A binder for this site on a bacterial response regulator faces a mixed chemical problem: helices and a strand present acidic and polar groups beside greasy ones. Covering the greasy groups is favorable, but any polar group stripped of water needs a new partner.

Target sequence: MIKRILVIDDDEAIRKVFLLALEGTSFQVDTVSSGEKGIEMVQEQSYDLIYIDLKMPGMNGVDTLKKIRKINPDIPVYIITAYYGEFADQLTKAQADGLNFELMMKPLTMDQIVCLTRGILEGSTLY

Starting nanobody sequence: QVQLQESGGGLVQAGGSLRLSCAASGTIDKIIQMGWYRQAPGKEREFVAAILEGGRTIYADSVKGRFTISRDNAKNTVYLQMNSLKPEDTAVYYCAVRVLNLVLPVARLYWGQGTQVTVSS

Numbering runs sequentially along each chain, not by an antibody scheme. All structures and binding effects here are computed, and would need experiments to confirm them. Each candidate is made from, and compared with, the best design so far, called the incumbent.

## Candidate 1: I58Y

Is I58Y predicted to improve binding? Yes, and it becomes the incumbent. In the binder's CDR2 loop, I58 rests against target A88 and D89. Tyrosine lies against D89 and T92 and hydrogen-bonds to D89, which isoleucine cannot do. That bond probably helps, though binder Q33 and Y37 also trade hydrogen-bond partners for target Q95.

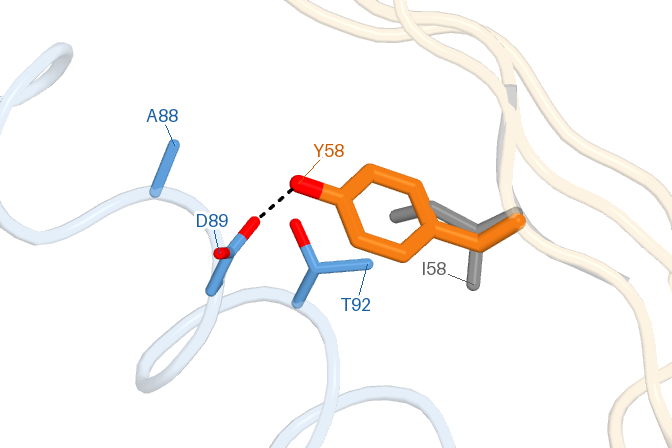
I58Y near target A88, D89 and T92, with the old binder overlaid on the new pose (old side chain gray, new orange, target blue). Here and below, any dashes link polar atoms that lie close in one sampled model; a bond that most other predictions lack is treated as absent in the text.

## Candidate 2: N101W and V106D

On a budget that covers only predicted gains, does N101W with V106D qualify? It doesn't; modelled binding falls sharply. In CDR3, position 101 loses contact with target Y127, while 106 leaves target Y78 and L116 for M104. A charge on this hydrophobic patch is plausibly costly, but neither mutation is tested alone.

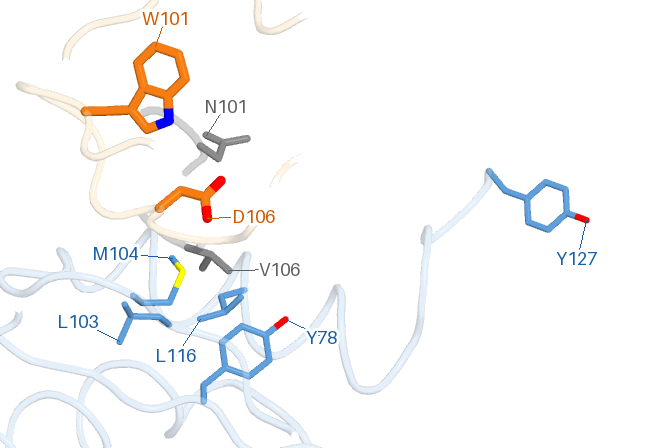
V106D and N101W with target Y78, L103, M104, L116 and Y127.

## Candidate 3: R98M and L104V

Do R98M and L104V weaken predicted binding? Yes, greatly. The incumbent's R98 hydrogen-bonds to target Q95 and the F101 backbone and forms a salt bridge with E102; its L104 touches target Q112 and L116. Methionine lacks the charge and valine has less reach, but the candidate has no reliable pose to show which matters.

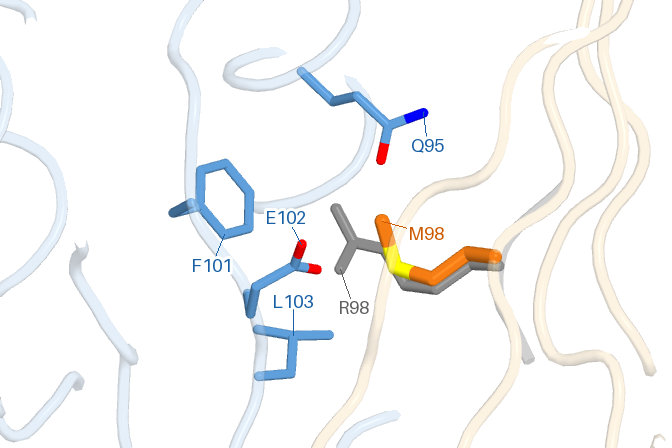
R98M overlaid on the earlier pose, with target Q95, F101, E102 and L103.

## Candidate 4: Y58G

Does Y58G improve computed binding? No, it makes it worse. Without a side chain, position 58 loses target D89 and T92, and the pose shifts. This suggests that tyrosine helps seat the binder on that helix.

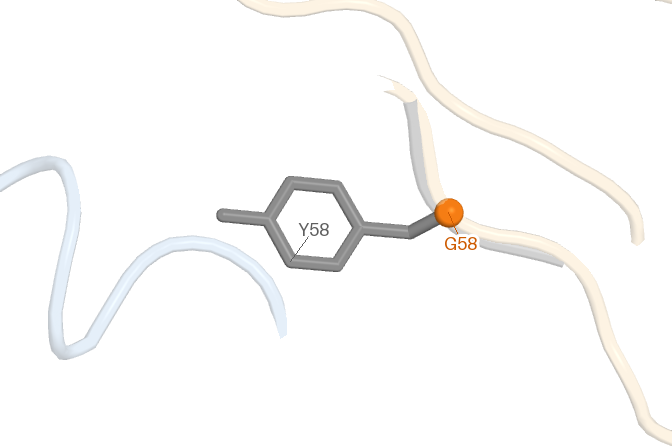
Y58G, with the old binder overlaid on the new pose.

## Candidate 5: L104Y and R108P

If only expected gains are funded, does L104Y with R108P qualify? It doesn't; predicted binding drops steeply. Binder L104 normally meets target Q112 and L116, and binder R108 meets target E102. Tyrosine adds bulk and proline restricts the backbone, but the modelled placement is too uncertain to explain the loss.

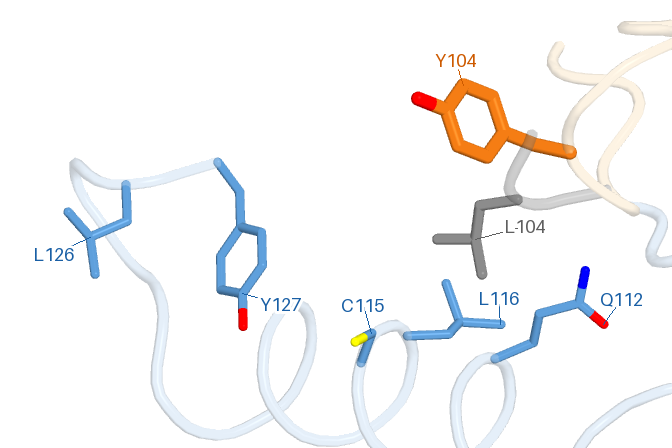
L104Y with target Q112, C115, L116, L126 and Y127.

## Candidate 6: I32T

Is I32T expected to make a weaker binder? Yes, much weaker. In CDR1, I32 leans on target Y84, whereas the smaller, more polar threonine holds no lasting contact. Binder R98 also loses its bond to the target F101 backbone. The aromatic ring seems to need a hydrophobic partner.

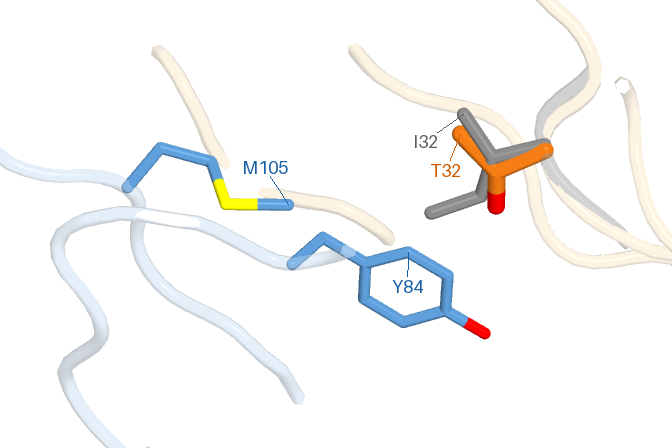
I32T with target Y84 and M105.

## Candidate 7: L109S

Does L109S improve modelled binding? No, it makes it far worse. Binder L109 covers target Q95 and bonds through its backbone to target E102. Serine trades these for a hydrogen bond to Q95, and binder R98 loses its salt bridge. The new bond apparently cannot replace leucine's support of this region.

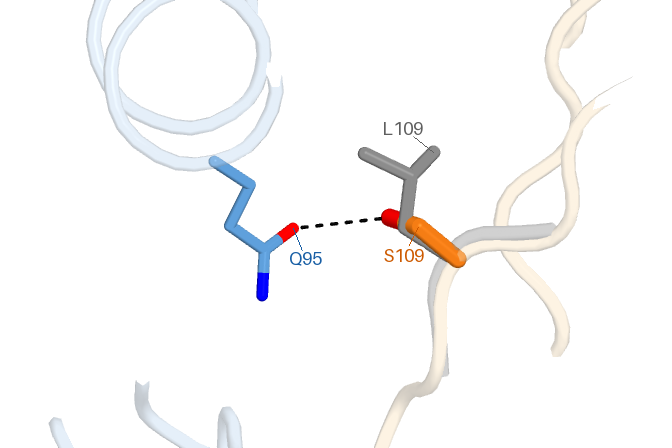
L109S beside target Q95, with the old binder overlaid on the new pose.

## Candidate 8: Y58W and L109P

Does Y58W with L109P earn a place in a budget for predicted gains? It doesn't; computed binding goes far down. Tryptophan touches target A88 and D89 without tyrosine's hydrogen bond. Proline, which has no backbone NH, only grazes target Q95 and E102, leucine's former partners. Either loss could be responsible.

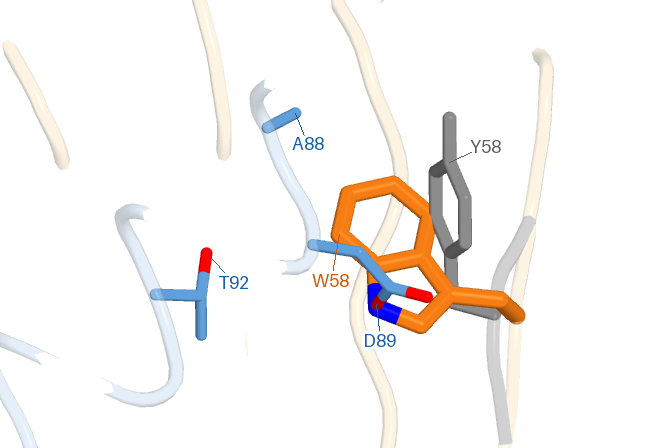
Y58W near target A88, D89 and T92, with the old binder overlaid on the new pose.

## Candidate 9: L52N and A107N

Do L52N and A107N weaken computed binding? Yes, severely. The incumbent's L52 only brushes target Y84, A88 and T92, while its A107 nestles against target L103, pairing backbone to backbone. Asparagine may fit poorly beside that strand, but no dependable pose emerges to test the idea.

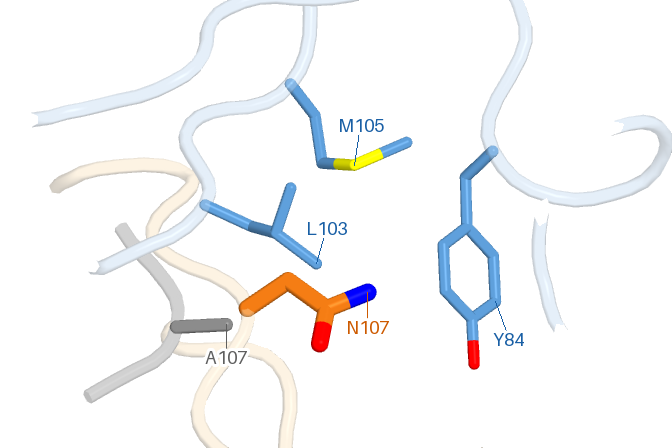
A107N with target Y84, L103 and M105.

## Candidate 10: A107V

Is A107V expected to improve binding? No, the prediction is far worse. Valine keeps the backbone bond to target L103 and adds contact with M105, yet binder Q33 and Y37 lose their bonds to target Q95. The branched side chain may nudge the binder out of position, so extra local contact need not help.

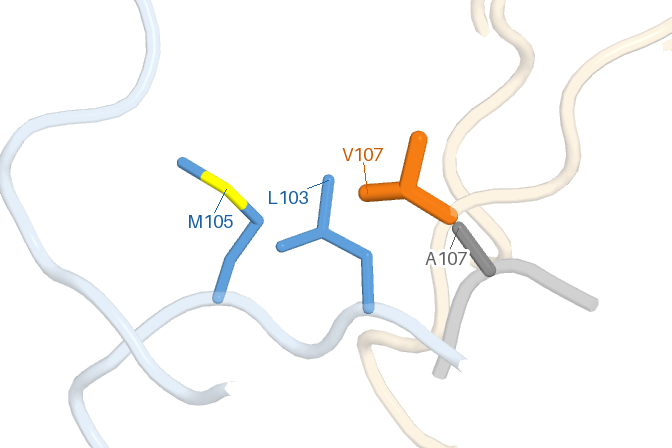
A107V with target L103 and M105.

## Candidate 11: Y58I and A107S

With money only for modelled improvements, does Y58I with A107S qualify? It doesn't; predicted binding falls heavily. Isoleucine cannot supply tyrosine's bond to target D89, and serine would put a hydroxyl where alanine meets target L103. The pose is unresolved, so both explanations remain tentative.

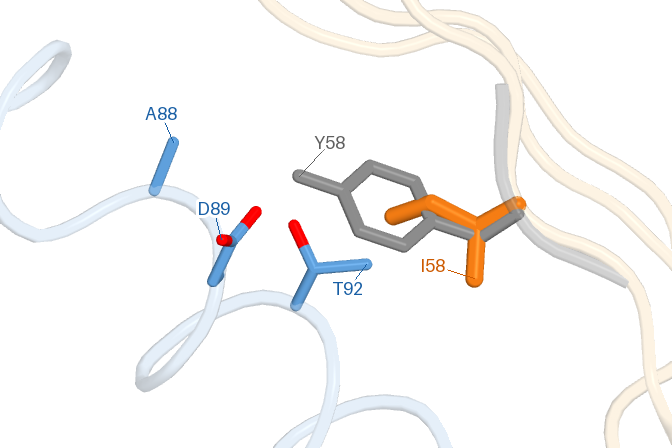
Y58I overlaid on the earlier pose, with target A88, D89 and T92.

## Candidate 12: L100F and L109F

Are L100F and L109F predicted to make a weaker binder? Yes, weaker. Position 100 goes from skimming target M105 to resting on it, and 109 keeps its contacts with target Q95 and E102. However, binder Q33 and Y37 lose hydrogen bonds to the target helix, perhaps because the added bulk alters the fit.

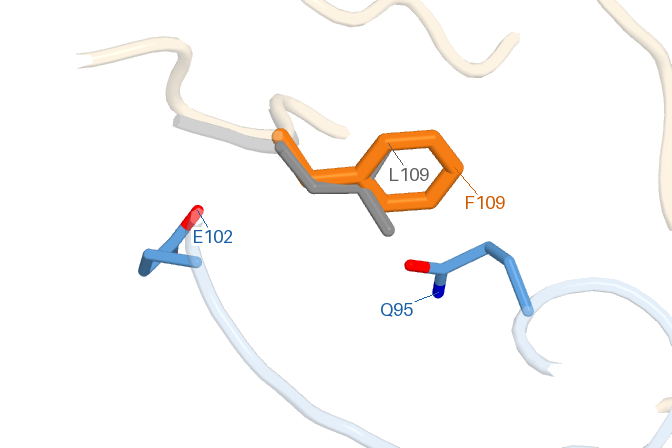
L109F with target Q95 and E102.

## Candidate 13: I32L and R108K

Do I32L and R108K improve predicted binding? Yes, and both join I58Y in the incumbent. Leucine preserves the hydrophobic contact with target Y84. Lysine, like arginine, lies against target E102, but also touches Y127 and hydrogen-bonds to the backbones of T125 and Y127. These contacts may help, though the mutations' contributions cannot be separated.

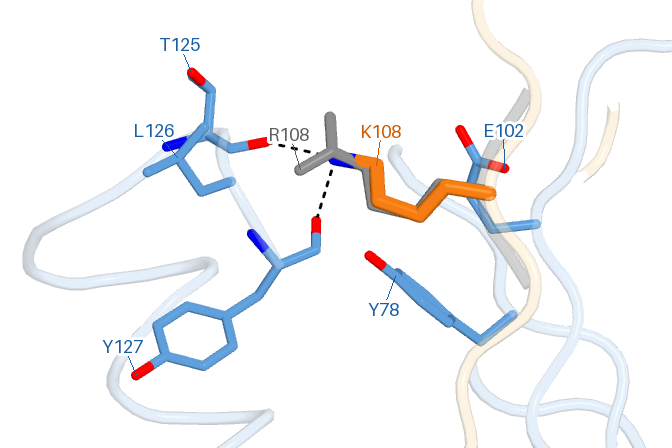
R108K with target Y78, E102, T125, L126 and Y127.

## Candidate 14: Y58L

Does Y58L qualify when only computed gains are affordable? It doesn't; predicted binding goes down. Leucine sits against target A88 and D89, as the original isoleucine does, giving up tyrosine's D89 bond and T92 contact. Grease alone appears insufficient here.

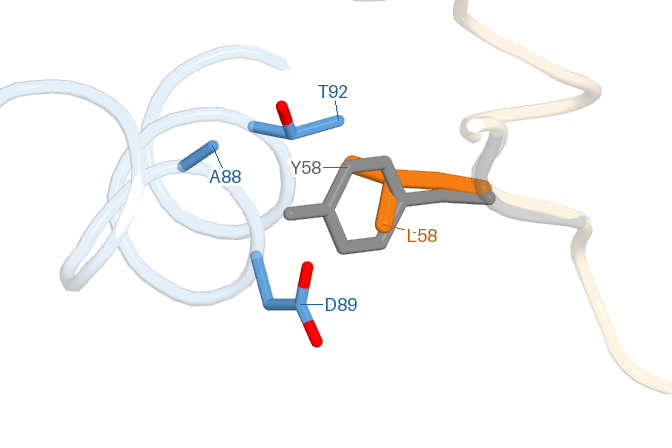
Y58L near target A88, D89 and T92, with the old binder overlaid on the new pose.

## Candidate 15: V103R and P105N

Do V103R and P105N weaken modelled binding? No, they strengthen it, and both are kept. Position 103 retains its backbone bond to target Q112. Asparagine keeps proline's backbone pairing with target M105 and adds a bond to that backbone, while leaving Q112. Binder V106 gains target M104, and binder L104 leaves target Q112 and L116. Firmer attachment to the strand may explain the gain, but neither mutation is isolated.

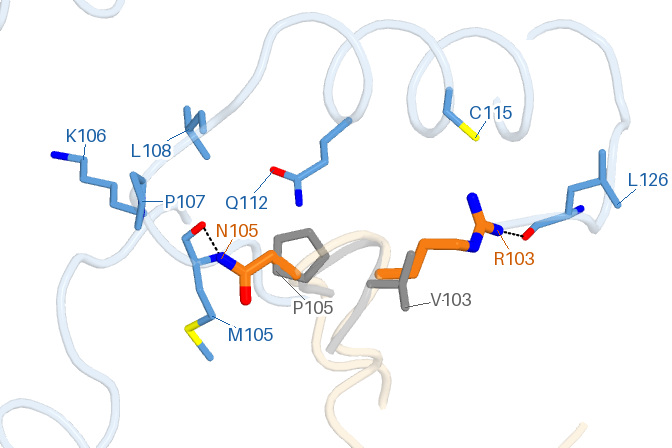
P105N and V103R with target residues including M105, K106, P107 and Q112.

## What this target wants

Candidate 15 is the overall best, predicted to bind far better than the start. It carries I32L, I58Y, V103R, P105N and R108K.

Final sequence: QVQLQESGGGLVQAGGSLRLSCAASGTIDKILQMGWYRQAPGKEREFVAAILEGGRTYYADSVKGRFTISRDNAKNTVYLQMNSLKPEDTAVYYCAVRVLNLRLNVAKLYWGQGTQVTVSS

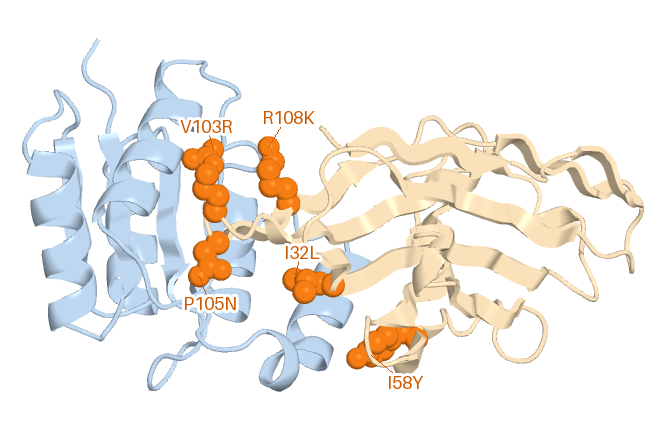
The final complex, with the target pale blue, the binder pale orange and mutated side chains as orange spheres.

On the target's helical side, the predictions favor a binder with leucine or isoleucine at 32 against target Y84, and tyrosine at 58 bonding to target D89. The binder's polar Q33 and framework Y37 engage target Q95.

Along the target strand, they favor CDR3 backbone bonds from 105, 107 and 109, with a small alanine at 107 and leucine at 109. The best design also keeps positive R98 beside target E102 and hydrophobic V106 against target Y78, M104 and L116. Its L32 and K108, like its R103 and N105, are supported only as a pair.

The predictions argue against losing the hydrogen bond at 58, placing small polar residues at 32 or 109, or enlarging 107. Proline at 108 or 109, aspartate at 106 and an uncharged 98 are also suspect, though each appears only alongside another mutation.